A phenylalanine on one of the target's helices, ringed by side chains from two helices of the starting binder, is the landmark of this site. The target is a DnaA N-terminal domain-containing protein from Thalassospira, and the binder is a 90-residue minibinder.

Target sequence: MKQSTATGSIKAKDSRLTAVQSRIGSFLYATWIMPLKVRLENDTLVIAAPSAMHADAARNRFGNQLKDTFKAAELRVYVDRSE

Starting binder: PSKEEMEDAAKDFYEKYKTSEERLKVLSKLVTKEEAKEFKEWFKIKDKIMENDEESEENKRKLKILMEMEPKLDKSFEKALEEYREELLQ

This is the structural model for those sequences.
């Protein structure tokens, strides 16, 4: 059983991310969500996206669903092209 | 298959095959000819956006085309992924 979730960091096998996959489908999830690095800082869901295209999708296509799933009040997305 | 099993299969597929060409080659074996043509078009458009990765009006128009194609492709991908996963277990 997965025991720990680091504060501010969300693991790839987080049940909330799995729920997103169930709602949007495996193709959309693998394309747009899986490459994101997601963390929750207080009430803000912070997302590092690997490209401007991924950042746009996170902000504009999936933002409300991501906030709702993680119970976040706000969403902050930035581009981070590094690993 | 469970939601987690499908997630693991999708992760395996994307980690093993990195380029649009590689992914299309495998998908073409797992989907119909018509479905493969749809994936090819989607990858072509996505690759053009990635050639100049910015939030331009041109890229927004291309993204809209991708979005319109995606619901049908998602159903096709789900079926392909089930076959892919079964081949991994063999």

Every structure here, and every verdict on whether binding rises, falls or holds, comes from computation rather than measurement. Each mutant is made from the best design so far and compared with it.

## Mutant 1

Problem: What are A10Y, D53N, D74E and F77L together likely to do to binding?

Solution: Likely diminish it greatly, and no reliable pose emerges. Binder A10 only grazes target M34, but loop residue D53 forms a salt bridge with target R81, which neutral asparagine cannot. Binder D74 and F77 both lie against target F27, the landmark. No single substitution can be blamed.

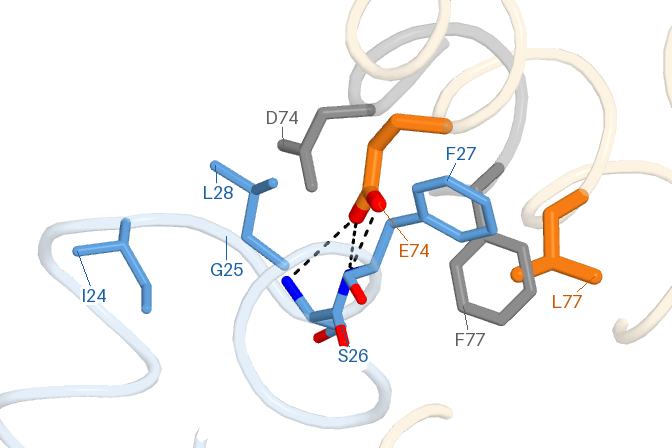
D74E and F77L near target G25, S26, F27 and L28, with old side chains gray, new ones orange and target residues blue. The close-ups each come from a single predicted structure, whose polar contacts are dashed; the text goes by what most predictions agree on, which may be fewer bonds.

## Mutant 2

Problem: True or false: E4R with F77Q weakens predicted binding.

Solution: True, it becomes weaker. Binder E4, in helix 1, pairs with target K13, while F77, in helix 4, rests on target S26 and F27. Neither replacement holds a steady contact, and the pose shifts. Losing the charge pair, the aromatic surface or both may be responsible.

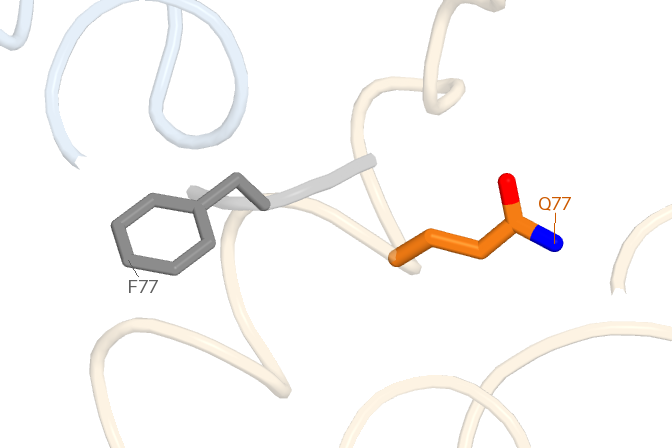
F77Q, with the old binder laid onto the new pose and no target residue close enough to draw.

## Mutant 3

Problem: If the E55I, L73S mutant were made, would it lose grip?

Solution: Yes, its predicted grip loosens sharply, leaving no trustworthy pose. Isoleucine cannot keep binder E55's salt bridge with target R59. Small, polar serine is probably a poor stand-in for binder L73 against target F27.

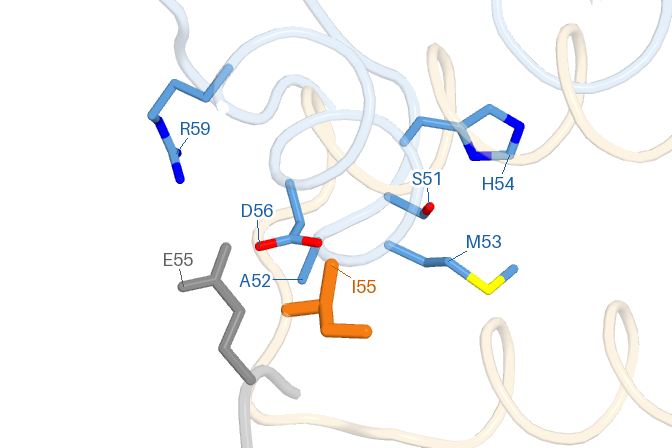
E55I near target D56 and R59, with the mutant laid onto the earlier pose.

## Mutant 4

Problem: What are W42Y and D74E likely to do to binding?

Solution: Likely enhance it. Binder Y42, in helix 3, covers target F27 and T31 as tryptophan does. Binder E74 keeps aspartate's hydrogen bonds to the backbone of target S26, F27 and L28. Such similar contacts do not explain the gain. Both substitutions are carried forward.

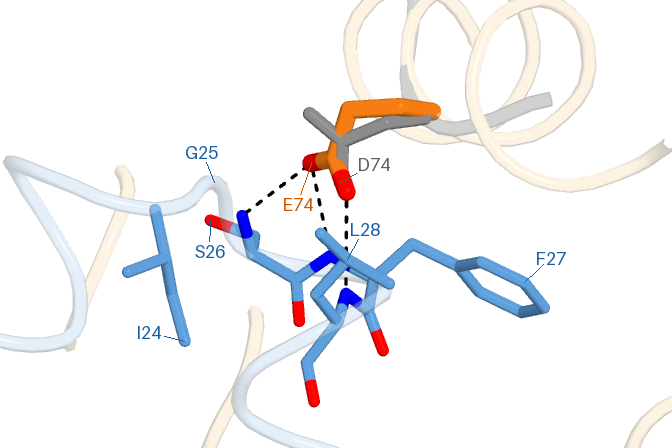
D74E beside target G25, S26, F27 and L28.

## Mutant 5

Problem: True or false: L63E with E70L makes a weaker binder.

Solution: True, it is predicted to be far weaker, with no dependable pose. In helix 4, binder L63 lies on target W32, while E70 hydrogen-bonds to W32 and pairs with target R61. Swapping the greasy and charged side chains probably mismatches both spots.

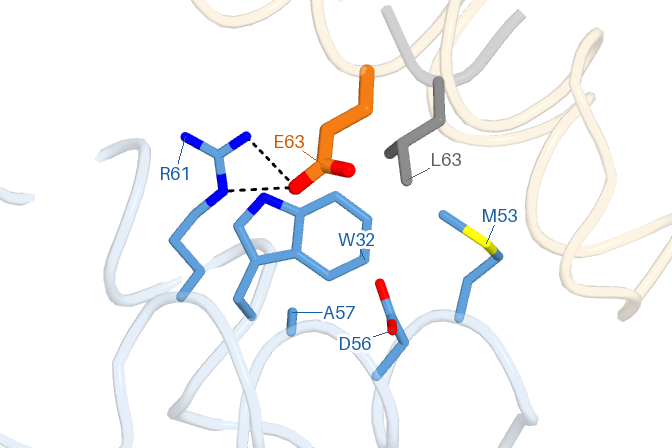
L63E near target W32, M53, D56 and R61.

## Mutant 6

Problem: Would a mutant carrying E70P and L73E lose grip?

Solution: Yes, a large loss is predicted. Binder P70 still touches target L28 but gives up glutamate's bonds to target W32 and R61, and proline may strain the helix. Binder E73 loses leucine's contact with target F27.

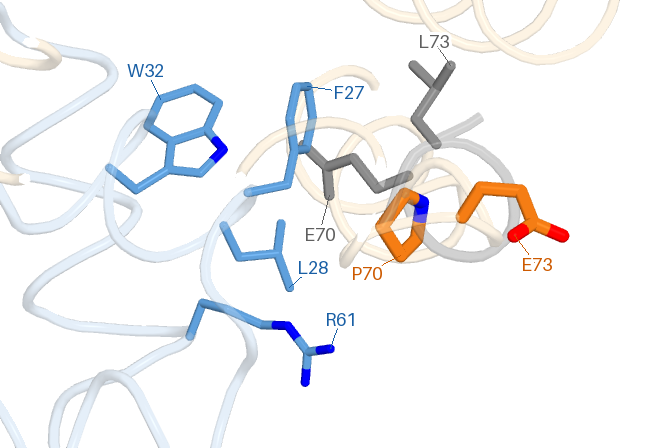
E70P and L73E near target F27, L28, W32 and R61.

## Mutant 7

Problem: How are Y14N and E55D likely to affect binding?

Solution: They likely enhance it. Binder N14, in helix 1, touches target A30 and M34 just as tyrosine does. Binder E55 sits near the like-charged target D56, whereas the shorter D55 has no steady contact, which may ease repulsion. Both substitutions are kept.

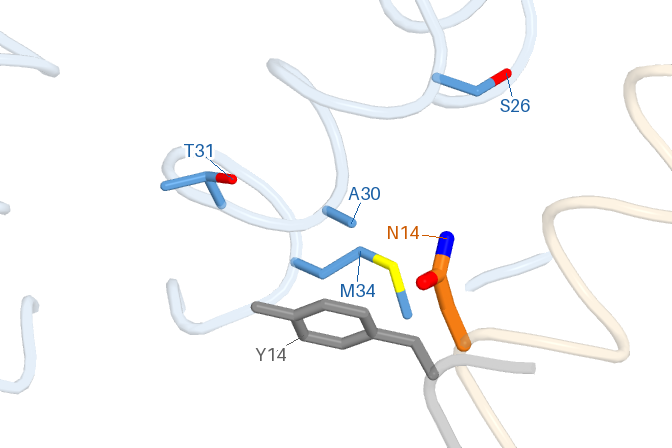
Y14N beside target A30 and M34.

## Mutant 8

Problem: True or false: K46R with L73D weakens predicted binding.

Solution: True, and by a wide margin. The pose shifts, and binder R46, in helix 3, meets target M53 in place of lysine's partner, T31. Binder D73 loses touch with target F27, again suggesting that this ring wants a nonpolar neighbor.

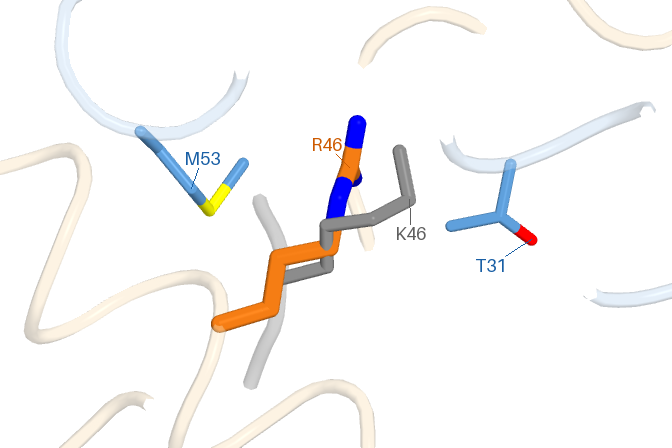
K46R near target T31 and M53.

## Mutant 9

Problem: If K3E and E74N were introduced, would the binder lose grip?

Solution: Yes, its modelled grip loosens. Binder E3 hydrogen-bonds to target S22, which lysine simply rests against. Binder N74 bonds to the backbone of target I24, F27 and L28, but no longer bonds to S26 or lies against the F27 ring. That lost cover may matter.

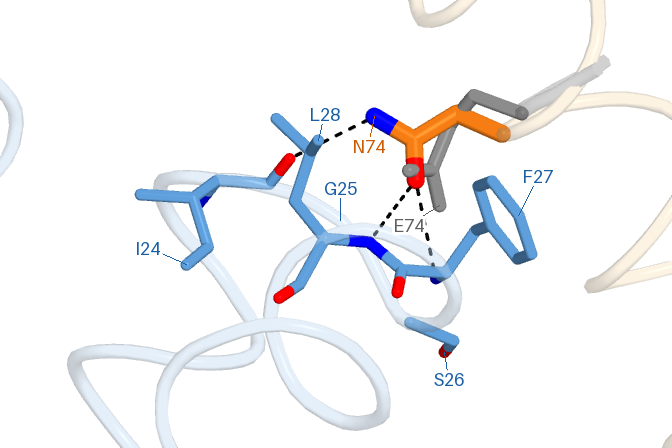
E74N beside target I24, G25, S26, F27 and L28.

## Mutant 10

Problem: What are K3H and L73V likely to do to binding?

Solution: Likely very little. Binder H3 only brushes target S22, so lysine's contact there seems minor. Binder V73 stays on target F27, suggesting that a smaller hydrophobic side chain can serve. Neither substitution is kept.

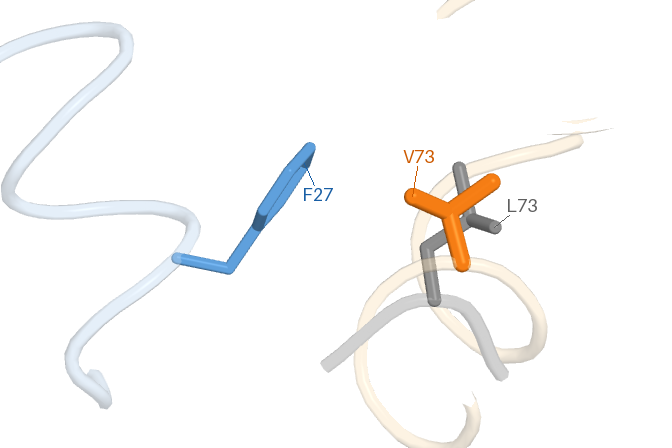
L73V beside target F27.

## Mutant 11

Problem: True or false: I49F with E74S makes a weaker binder.

Solution: True, it is computed to be much weaker. Binder F49, in helix 3, meets target M53 as isoleucine does. Binder S74 hardly reaches target F27 and L28 and loses glutamate's backbone hydrogen bonds, so its shortness is the likelier cause.

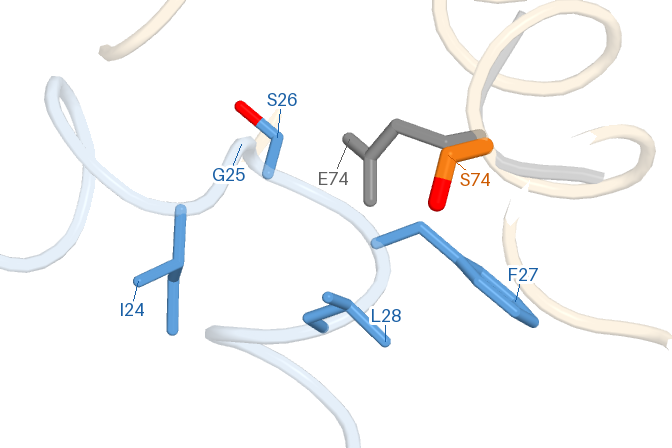
E74S near target S26, F27 and L28.

## Mutant 12

Problem: Would the K3I, Y42K mutant lose grip?

Solution: Yes, its predicted grip is far looser, and no credible pose is found. Binder K3's contact with target S22 appears dispensable, so suspicion falls on position 42, where a flexible, charged lysine replaces the ring covering target F27 and T31.

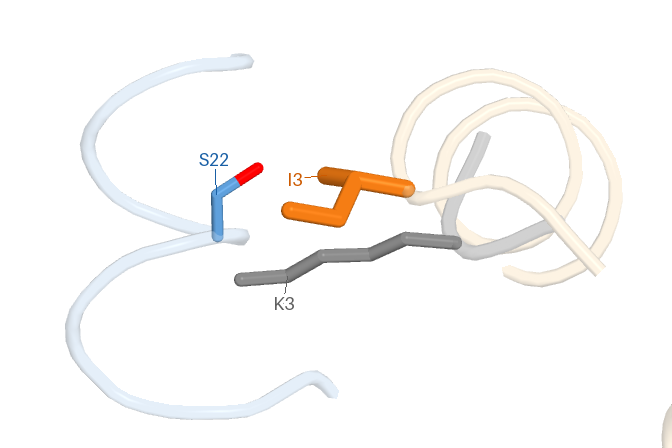
K3I near target S22, with the mutant laid onto the earlier pose.

## Mutant 13

Problem: What are E7Y, A10L, K46F and E74K likely to do to binding?

Solution: Likely enhance it. In helix 1, binder E7 reaches target Q21 and S22, whereas Y7 spreads over target A12, K13, L17, T18, Q21 and Y29 and hydrogen-bonds to the A12 backbone. Binder L10 fills space that alanine leaves, against target Q21, S26, Y29, A30 and M34.

Binder F46 adds target W32, M53 and H54 to lysine's contact with T31. Binder K74 trades glutamate's backbone bonds for one to target I24 and rests on L28. Broader hydrophobic packing plausibly drives the gain, though no substitution is isolated. All four are carried forward.

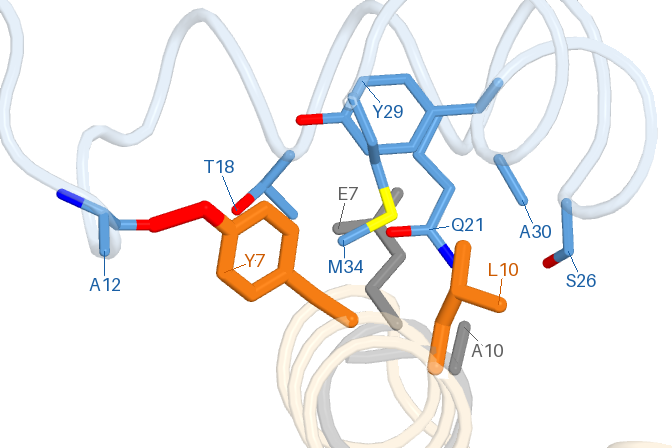
E7Y and A10L near target A12, T18, Q21, Y29, A30 and M34, with the old binder laid onto the new pose.

## Mutant 14

Problem: True or false: combining L10V, F39L, E70Y and E78I weakens predicted binding.

Solution: True, it becomes far weaker. Binder V10 retains only target A30 and M34, and L39 loses phenylalanine's contact with target F27. Binder Y70 finds target I24 and F27 but forfeits the bonds to W32 and R61, while I78 cannot hydrogen-bond to target S26 as glutamate does. Any of these losses could contribute.

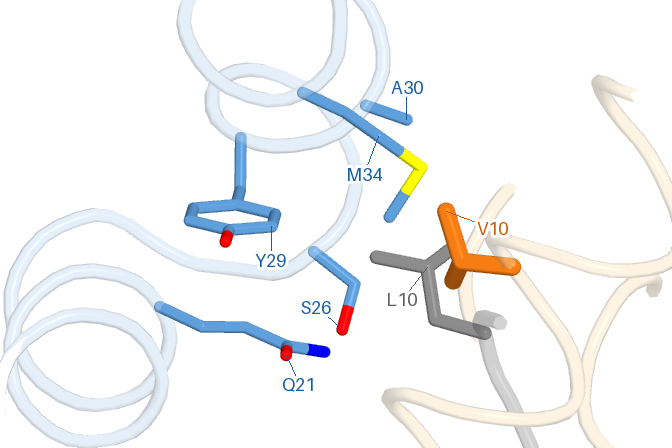
L10V near target Q21, S26, Y29, A30 and M34.

## Mutant 15

Problem: If K3Q and Y42V were made, would the binder lose grip?

Solution: Yes, a steep loss is predicted, without a convincing pose. Glutamine is a mild change beside target S22. Valine at binder position 42 is probably too small to span target F27 and T31.

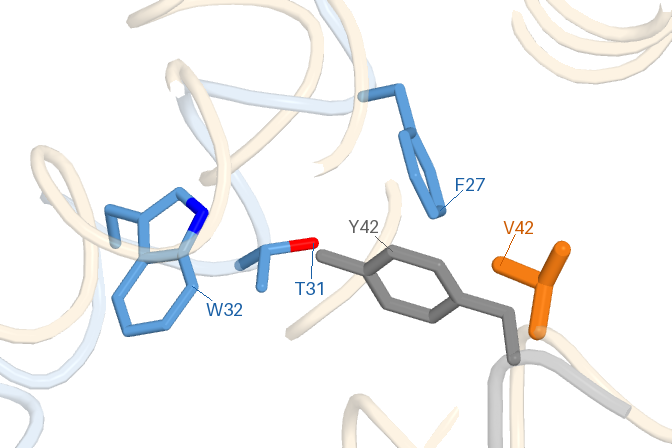
Y42V near target F27, T31 and W32, with the mutant laid onto the earlier pose.

## Mutant 16

Problem: How are K3L, Y7E, I49W and L73V likely to affect binding?

Solution: They likely diminish it greatly, and the pose is uncertain. Y7E removes the binder's broad ring contact from target A12 to Y29, and W49 may crowd target M53. Valine at 73 is tolerated in mutant 10, so it and the peripheral position 3 are less suspect.

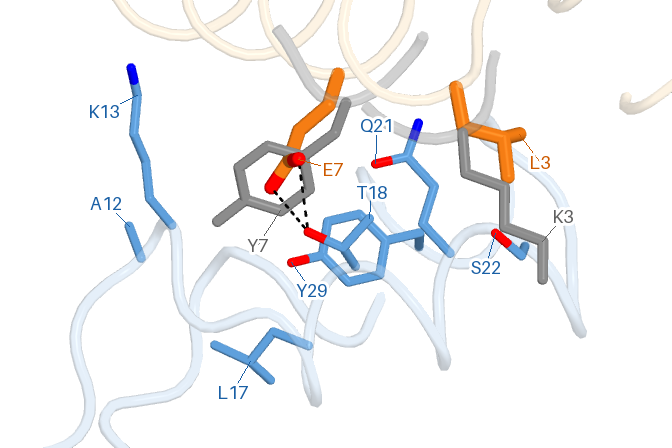
Y7E and K3L near target A12, K13, T18, Q21, S22 and Y29.

## Mutant 17

Problem: True or false: E4P, Y42R, D53Q and E70R together make a weaker binder.

Solution: True, it is predicted to be much weaker, with no reliable pose. Binder E4 by now only skims target T18, but the other substitutions remove a ring from target F27 and the acids paired with target R81 and R61. Binder R70 may also repel R61.

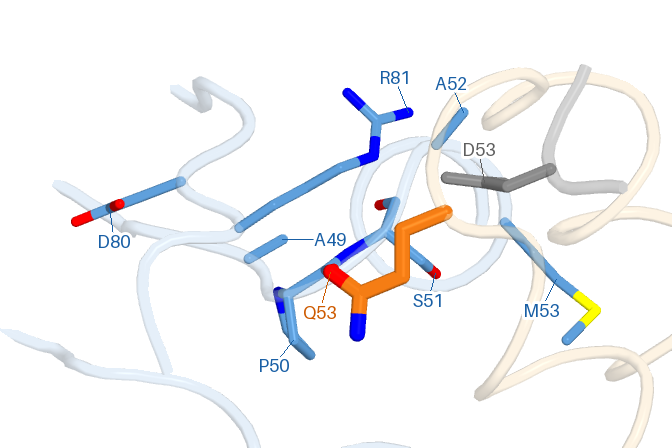
D53Q near target S51, A52, M53 and R81, with the mutant laid onto the earlier pose.

## Mutant 18

Problem: Would a mutant with L10G, N14Y, Y42W and F46K lose grip?

Solution: Yes, its computed grip loosens. Binder Y14 and W42 preserve the contacts at their positions. However, G10 barely reaches target M34, and K46 keeps target T31 and M53 but loses W32 and H54. Thinner packing at these two positions is the probable reason.

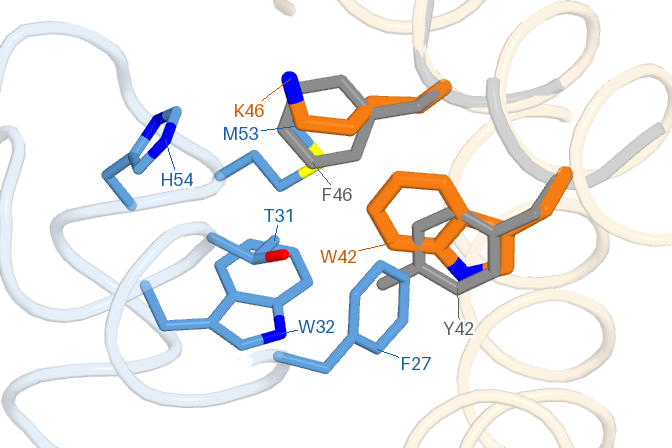
F46K and Y42W near target F27, T31, W32, M53 and H54.

## Mutant 19

Problem: What are Y42L and E78L likely to do to binding?

Solution: Likely diminish it severely, with no trustworthy pose. Leucine at binder position 42 offers target F27 no aromatic face, and at 78 its side chain cannot hydrogen-bond to target S26. Either could be decisive.

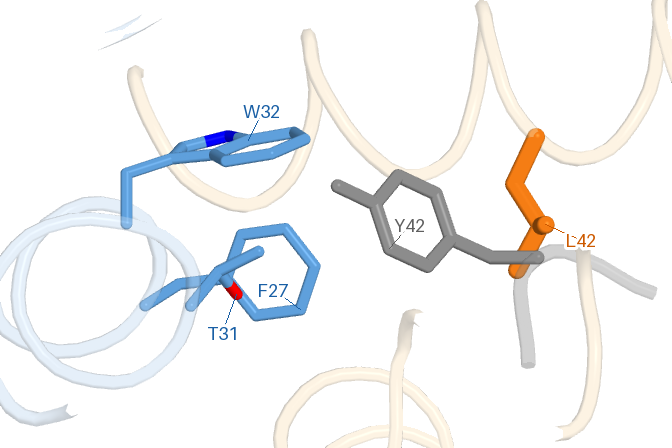
Y42L near target F27, T31 and W32.

## What the target wants

The best design overall is mutant 13, predicted to bind far better than the start and with a confidently modelled interface. Relative to the start, it carries E7Y, A10L, Y14N, W42Y, K46F, E55D and D74K.

Final binder: PSKEEMYDALKDFNEKYKTSEERLKVLSKLVTKEEAKEFKEYFKIFDKIMENDEDSEENKRKLKILMEMEPKLKKSFEKALEEYREELLQ

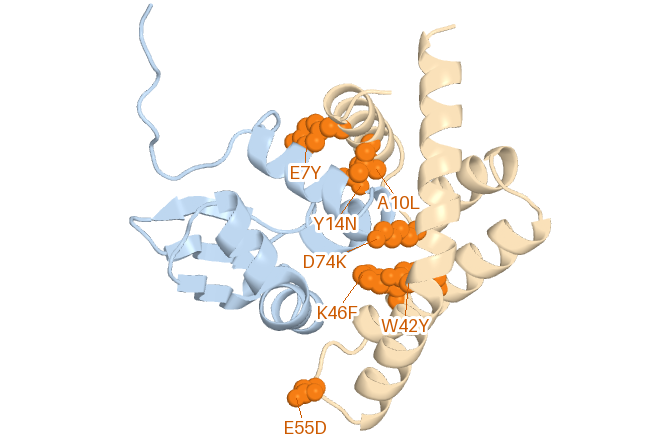
The final complex, with the target pale blue, the binder pale orange and side chains that differ from the start as orange spheres.

The predictions favor a hydrophobic collar around target F27: aromatic binder residues at 39, 42, 43 and 77, with leucine or valine at 73. They also favor tyrosine at 7 and leucine at 10 across the target's Q21 and Y29 face, and phenylalanine at 46 against target W32 and M53, supported by binder I49, M50 and L63.

Among polar contacts, they favor binder D53 with target R81, E70 with target W32 and R61, and E78 with target S26. Position 74 does best with a long side chain that reaches the target backbone, glutamate or lysine.

The predictions argue against non-aromatic residues at 42, polar ones at 73, shrinking 10 or 74, and removing the acids at 53, 70 or 78. Because every mutant combines substitutions, each of these preferences remains an inference.